Researcher: A phenylalanine sits on a helix of our target, a type II toxin-antitoxin system RelE/ParE family toxin, in a site otherwise rich in lysines. The binder is a nanobody.

The target sequence is: MDAEPPKLQARFYRTARGNEPVREWLKSFPKKDKKRIGEDISTIQFGWPVGYPTCRPLAHGIWEARTHLDDVIAQVYFFVAGDTMYLLHGIIKKTQETPKAAIDLARSRKQEIESELAKLRKRLGDKA

The starting nanobody is: EVQLVESGGGLVQAGGSLRLSCVASGIDDDGFWLAWYRQPPGNERDWVATIFDERTYYADSVKGRFTVSRDNAKNTLYLQMNSLEPEDTATYYCWDWLDDIWGQGTLVTVSS

Modelled complex:
Amino acid sequence: MDAEPPKLQARFYRTARGNEPVREWLKSFPKKDKKRIGEDISTIQFGWPVGYPTCRPLAHGIWEARTHLDDVIAQVYFFVAGDTMYLLHGIIKKTQETPKAAIDLARSRKQEIESELAKLRKRLGDKA
Amino acid sequence: EVQLVESGGGLVQAGGSLRLSCVASGIDDDGFWLAWYRQPPGNERDWVATIFDERTYYADSVKGRFTVSRDNAKNTLYLQMNSLEPEDTATYYCWDWLDDIWGQGTLVTVSS
């Protein structure tokens, strides 16, 4: 079966200063773990929508992707707008950060991105 | 640190073949998330093909004609282009998604 083009582009949340926390988080893993997390992201990109067990929806349009690593679970929070999935936050289940705090951060970052998208849409609409 | 250098572009007649290379340096992921894009003259960059570990994906416009592959020993990504058409004329770029690094591009011109 020939592959189709990706259904989603994958982009990283970017702070106002230009830092990309999720990209740096992902780069911090050993090669084997980066590969496993990347496989799940690729599955989402090319197969969206994707449900259990890889993804589950949360409140406020946030999705959680889970990757089983040898000793821990990596969780990546994202949302989808248009044909883009935005990677908002990543955690290790074995850490002290609670799911609520991680979800709140992801929600805040989603709101930032939505604000930027709305500004872009207005600029393009004003030009049209 | 991460650098991508494309080569292999040139002028080729329609129906011909060409193989592009993208040599990666500074990548410790063996070019895990690499893609080929192309930019036709006066147009936006279009996705061509992706290699993701052992998985390969192709745009509909190039399926059956183009093959992406990787030689980990040489840290090199290849794009084999067969049955070239004038519509394939573009500057071809390789891209590392994780590091957000593009190569300089290599020009492919397909004459009729």
């Amino acid at each position: 079966m020939d592959a189709e083009p990706p259904k989603l582009q994958a982009r990283f949340y970017r702070t106002a200063r230009g830092n990309e926390p999720v990209r740096e988080w992902l780069k911090s893993f050993p090669k084997k773990d980066k590969k496993r997390i990347g496989e799940d992201i690729s599955t989402i990109q090319f197969g969206w929508p994707v449900g259990y067990p890889t993804c589950r929806p949360l409140a406020h349009g946030i999705w959680e992707a889970r990757t089983h690593l040898d000793d821990v679970i990596a969780q990546v929070y994202f949302f989808v707008a248009g044909d883009t999935m935005y990677l908002l936050h990543g955690i290790i289940k074995k850490t002290q950060e609670t799911p609520k705090a991680a979800i709140d951060l992801a929600r805040s970052r989603k709101q930032e991105i939505e604000s930027e998208l709305a500004k872009l849409r207005k600029r393009l609409g004003d030009k049209a | 640190e991460v650098q991508l250098v494309e080569s292999g572009g040139g002028l080729v007649q329609a129906g011909g073949s060409l193989r592009l290379s993208c040599v990666a340096s500074g990548i410790d992921d063996d070019g895990f998330w690499l893609a080929w894009y192309r930019q036709p003259p006066g147009n936006e960059r279009d996705w061509v093909a992706t290699i993701f570990d052992e998985r390969t994906y192709y745009a509909d416009s190039v399926k059956g004609r183009f093959t992406v592959s990787r030689d980990n020993a040489k840290n090199t990504l290849y794009l084999q282009m067969n049955s070239l058409e004038p519509e394939d004329t573009a500057t071809y770029y390789c891209w590392d998604w994780l590091d957000d690094i593009w190569g300089q591009g290599t020009l492919v011109t397909v004459s009729s």

How do they meet?

Modeller: That phenylalanine, target F46, lies against Y57 in the binder's CDR2. Aspartates in CDR1 and CDR2 pair with target K31, K34 and K35, while W97 in CDR3 nestles among target A10, F12, L26, I41 and L87. All structures and binding changes here are computational predictions, not observations. Each round makes one swap in the reference, meaning the best design so far.

Researcher: What does W33Y in CDR1 do?

Modeller: It is predicted to bind worse. The tryptophan lies against target G38, where the lack of a side chain lets a ring approach the helix. The tyrosine variant cannot be placed reliably, so its contacts offer no explanation. W33 stays.

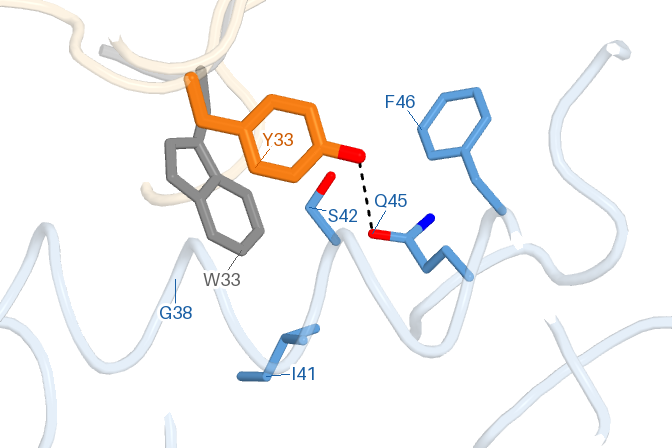
W33Y near target G38, I41, S42, Q45 and F46, with the old side chain gray, the new one orange and target residues blue. These views use one predicted model apiece and draw its polar contacts as dashes; the discussion ignores those that don't recur across predictions.

Researcher: And R55L in CDR2?

Modeller: Predicted affinity is about the same. The arginine only grazes target E39 and T43, and the leucine finds no lasting partner, so little seems to be lost or gained. The starting design remains the reference.

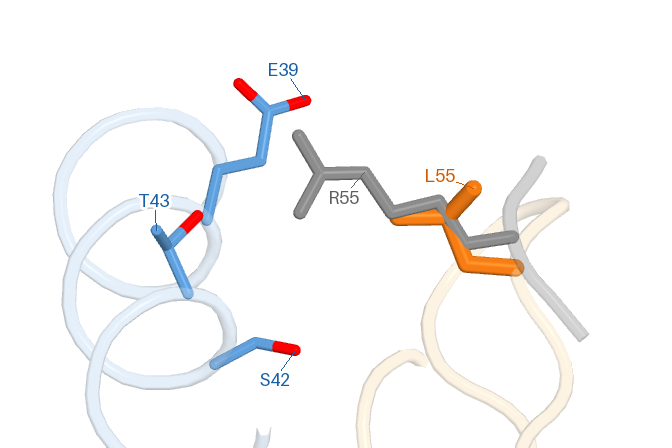
R55L with target E39, S42 and T43.

Researcher: What about F52V, also in CDR2?

Modeller: That is predicted to bind far better. The phenylalanine rests on target G38, E39 and S42. Valine keeps E39 and S42, and binder R55 gains a hydrogen bond to target T43. A smaller side chain may let the loop settle more comfortably against the helix. F52V is carried forward.

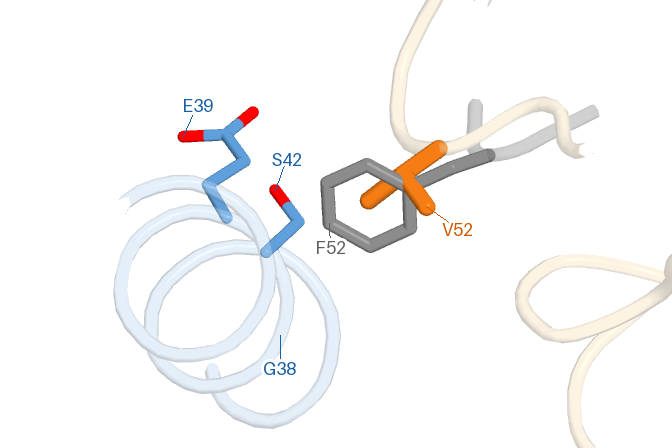
F52V beside target G38, E39 and S42.

Researcher: How does Y57F in that loop fare?

Modeller: It is predicted to destabilize the complex greatly. Either ring touches target F46, but the binder's framework W47 loses its own contact with F46. Since the swap removes only a hydroxyl, that group may help position this part of the interface. The reference keeps Y57.

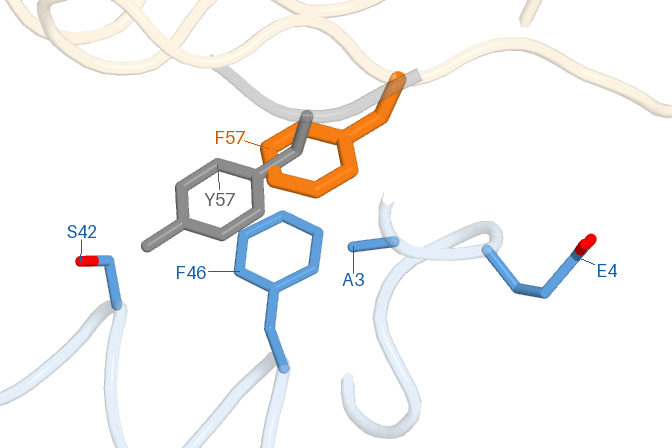
Y57F with target A3, E4, S42 and F46.

Researcher: And Y57S at the same position?

Modeller: Predicted affinity is far lower, so tyrosine stays. No trustworthy arrangement emerges for this variant. Serine has a hydroxyl, but presumably lacks the reach and surface to replace a ring lying against target F46.

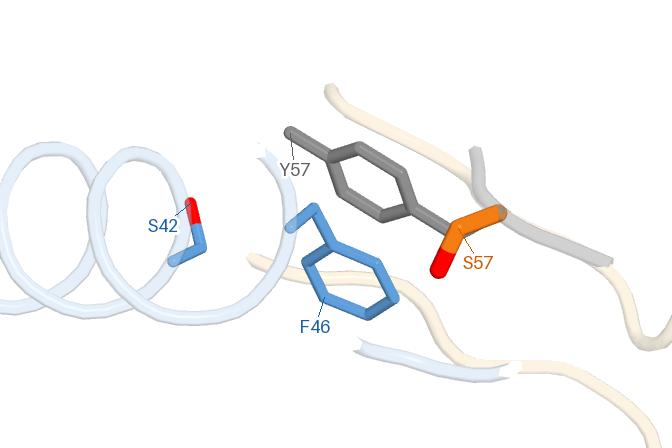
Y57S laid onto the earlier design's pose, with target S42 and F46.

Researcher: What happens with D28H in CDR1?

Modeller: Predicted binding is essentially unchanged. The aspartate has a salt bridge to target K34 and a backbone hydrogen bond with target K31, while histidine holds no persistent contact. Those interactions apparently add little, as is common for charge pairs open to water. The swap is not kept.

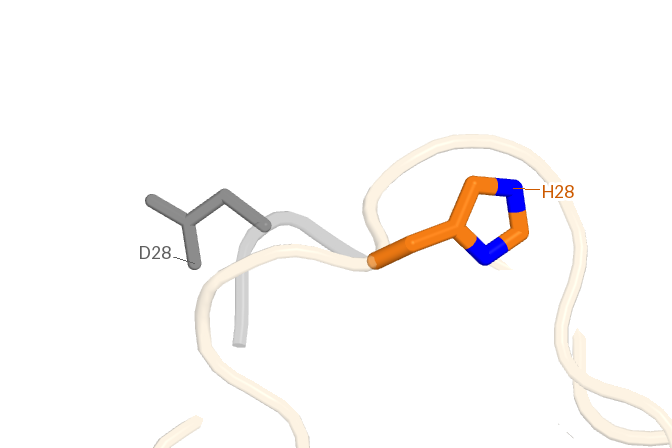
D28H, with the old binder laid onto the new pose and no target residue near enough to draw.

Researcher: What does R55L do now that V52 is in place?

Modeller: This time it is predicted to boost binding, and it joins the reference. Arginine's hydrogen bond to target T43 gives way to leucine leaning on target E39, and binder L98 gains a contact with target K34. Only F52V separates this from the earlier attempt, so valine may position the loop where leucine can reach the glutamate's carbon chain.

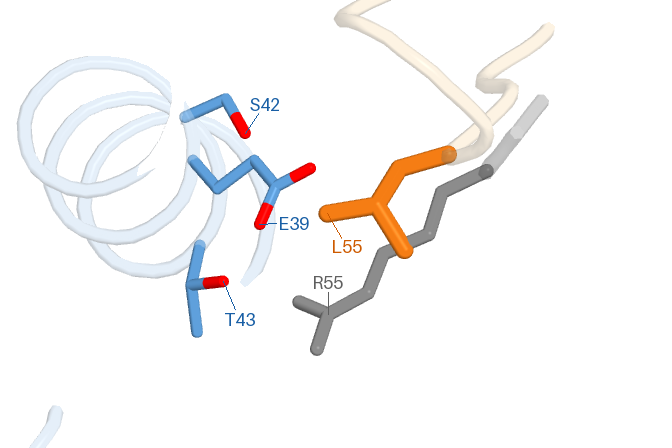
R55L in the V52 background, with target E39, S42 and T43.

Researcher: Turning to CDR3, what about D100N?

Modeller: It is predicted to bind about equally well. Both aspartate and asparagine merely brush target R23, which suggests the negative charge does little at that distance. The reference stands.

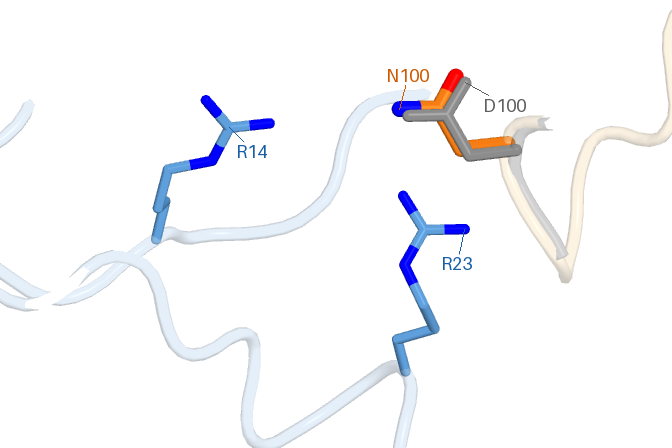
D100N near target R14 and R23.

Researcher: And next door, D99Q?

Modeller: Predicted affinity holds level. A salt bridge to target K27 becomes a hydrogen bond to the same lysine, so a neutral polar partner appears to serve as well as a charged one. With no gain, D99 stays.

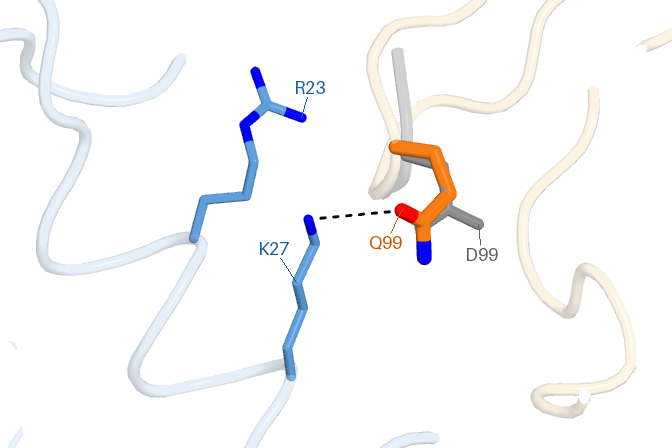
D99Q with target R23 and K27.

Researcher: What comes of L55F in CDR2?

Modeller: It is predicted to diminish binding sharply. Leucine touches target E39, whereas phenylalanine settles on nothing. Other packing goes too: binder W47 with target K7, binder D53 with target E39, and binder Y57 with target S42. The rigid ring may shift how the binder sits. L55 is retained.

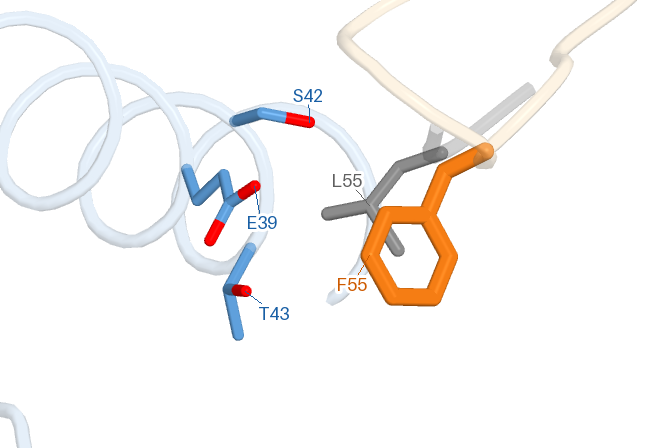
L55F beside target E39, S42 and T43.

Researcher: How about L98I in CDR3?

Modeller: That variant is predicted to bind much worse. Leucine fits against target L26, K27 and K34 and has a backbone hydrogen bond with target R23. With isoleucine the binder's placement is uncertain. Branching closer to the backbone might spoil the fit, though no contacts confirm it. Leucine stays.

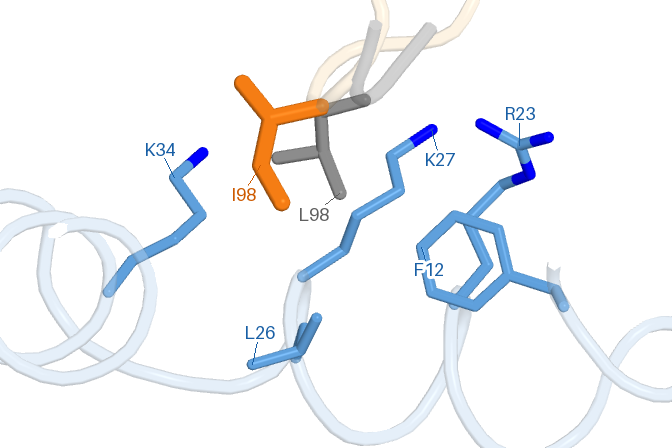
L98I among target F12, R23, L26, K27 and K34.

Researcher: Back in CDR1, what does F32M do?

Modeller: It is predicted to destabilize the complex severely and is dropped. In the reference, the ring spans target K34, K35 and G38, while methionine reaches only K35. Binder V52 picks up target G38, but binder W33 loses target S42 and binder L98 loses target K34. A flat ring probably covers the lysines' carbon chains and the glycine better than a flexible chain can.

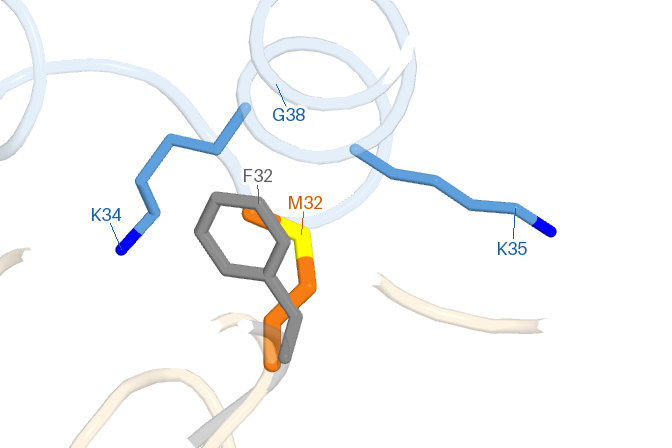
F32M with target K34, K35 and G38.

Researcher: And F32Q?

Modeller: Predicted affinity is much lower here too, and there is no dependable structure to inspect. A flexible, polar glutamine is plausibly a poor substitute for the ring across target K34, K35 and G38. F32 remains.

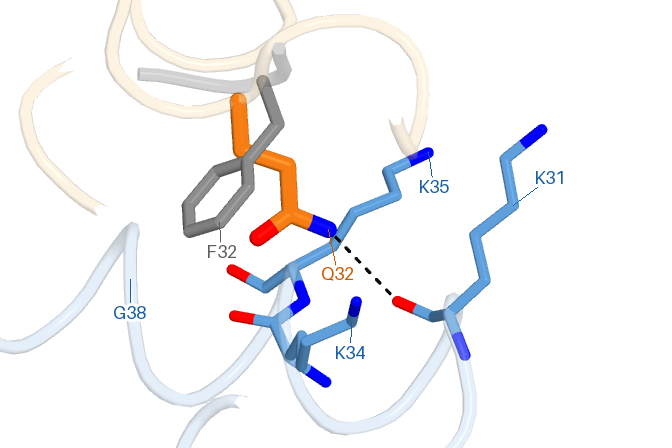
F32Q with target K31, K34, K35 and G38.

Researcher: What about Y57L in CDR2?

Modeller: It is predicted to bind far worse, leaving the reference as it is. By this round the tyrosine touches target F46 and S42 and hydrogen bonds to that serine. The leucine variant has no well-defined placement. Taken with the phenylalanine and serine swaps, this suggests the position needs both ring and hydroxyl.

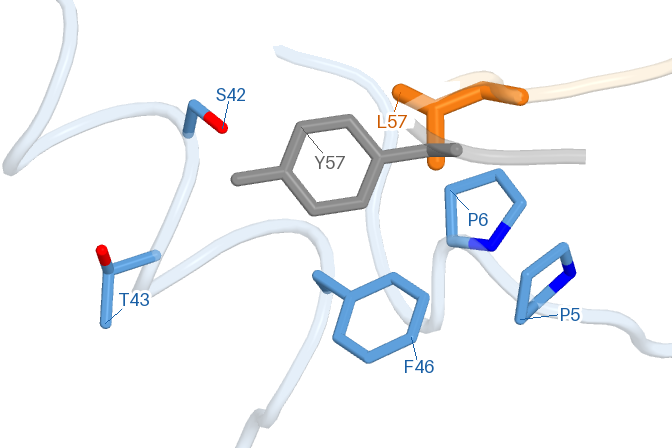
Y57L near target P5, P6, S42, T43 and F46.

Researcher: How does W33Y in CDR1 fare on the current reference?

Modeller: Now it is predicted to stabilize the complex, and it is kept. Tryptophan's packing against target G38, I41 and S42 is exchanged for a hydrogen bond from tyrosine to target Q45. The same swap lowers predicted affinity in the starting design, so V52 and L55 may seat the binder where the hydroxyl can reach Q45. Their separate roles in that cannot be told apart.

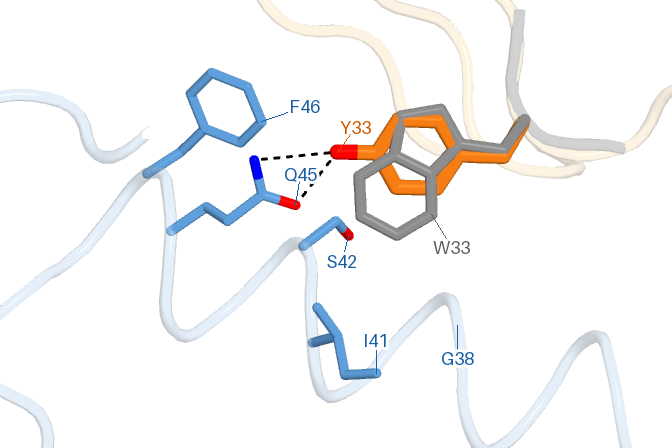
W33Y in the V52 and L55 background, with target G38, I41, S42, Q45 and F46.

Researcher: What does V52L do in CDR2?

Modeller: Predicted affinity is far lower. Valine sits on target E39 and S42, whereas leucine sits on G38 and E39. Binder F32 loses target G38, and binder D53 loses its packing with target E39. Like the original phenylalanine, leucine reaches toward the glycine and may crowd its neighbours. V52 stays.

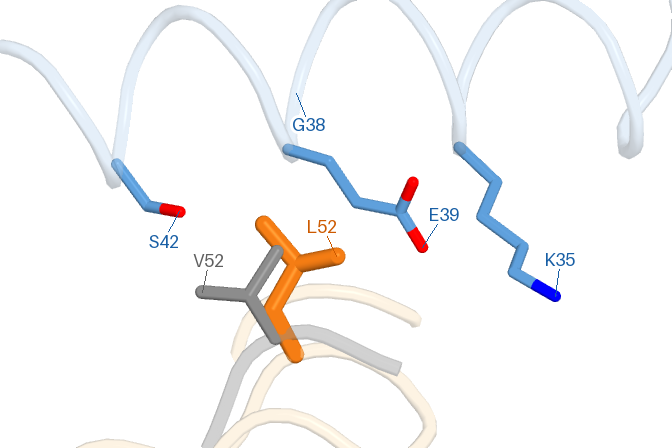
V52L beside target K35, G38, E39 and S42.

Researcher: And T56I in the same loop?

Modeller: It is predicted to make no real difference to binding. Neither threonine nor isoleucine keeps in touch with the target, so the added hydrophobic surface presumably has nothing to cover. The reference is unchanged.

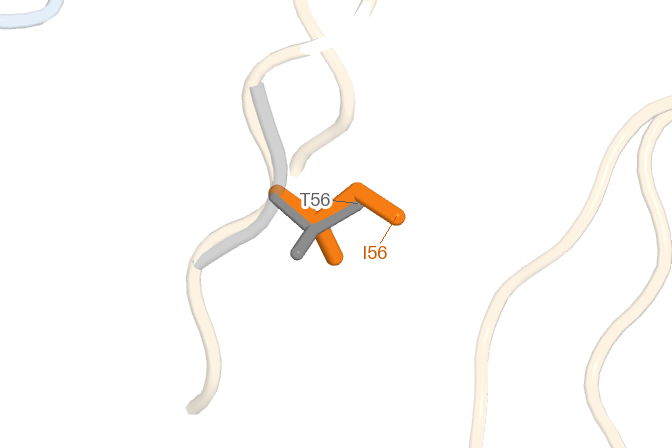
T56I, with no target residue close enough to draw.

Researcher: What about L98F in CDR3?

Modeller: It is predicted to diminish binding and is not adopted. Phenylalanine keeps target L26, K27 and the backbone hydrogen bond with R23, and adds packing with F12 and R23, but gives up K34. Binder Y33 gains target S42, and binder W47 trades target K7 for E4 and P5. Meanwhile binder W97 loses target L26 and its own backbone hydrogen bond with R23. Disturbing that tryptophan may cost more than the new contacts return.

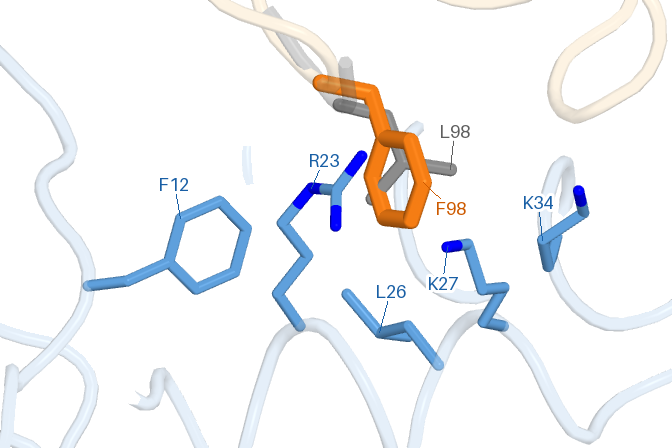
L98F among target F12, R23, L26, K27 and K34.

Researcher: Which design comes out best overall?

Modeller: The one carrying F52V, R55L and W33Y. It is predicted to bind far better than the start, and its interface is modelled with confidence.

Its sequence is: EVQLVESGGGLVQAGGSLRLSCVASGIDDDGFYLAWYRQPPGNERDWVATIVDELTYYADSVKGRFTVSRDNAKNTLYLQMNSLEPEDTATYYCWDWLDDIWGQGTLVTVSS

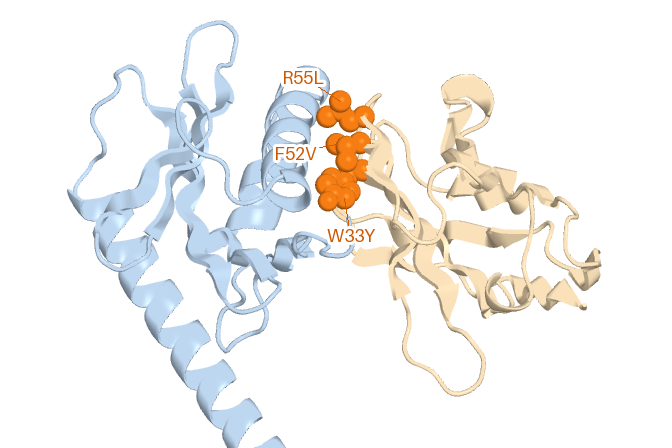
The whole final complex, with the target pale blue, the binder pale orange and the side chains that differ from the start as orange spheres.

Researcher: So what does this target want from a binder?

Modeller: The predictions favor a close fit along the target's helical stretch from K34 to F46. On the binder, that means an aromatic ring at 32 over target K34, K35 and G38, a compact valine at 52 against target E39 and S42, and tyrosine at 57 serving target S42 and F46. Binder W47 and T50 also rest on that phenylalanine. With V52 present, leucine is favored at 55, and with both present, so is a tyrosine at 33 that hydrogen bonds to target Q45.

In CDR3 they favor leucine at 98 beside W97, which occupies the target's hydrophobic patch and hydrogen bonds to the backbone of target A10. No round changes W97, or the binder D53 that pairs with target K35, so their value is inferred from contacts alone. Binder 99 can meet target K27 with either an acid or an amide, and positions 28, 56 and 100 tolerate the swaps tried.

The predictions argue against more bulk at binder 52, phenylalanine at 55, isoleucine or phenylalanine at 98, a flexible chain at 32, and losing either the ring or the hydroxyl at 57. They favor judging each side chain together with its neighbours, since the preferred residues at 33 and 55 help only after CDR2 has changed nearby.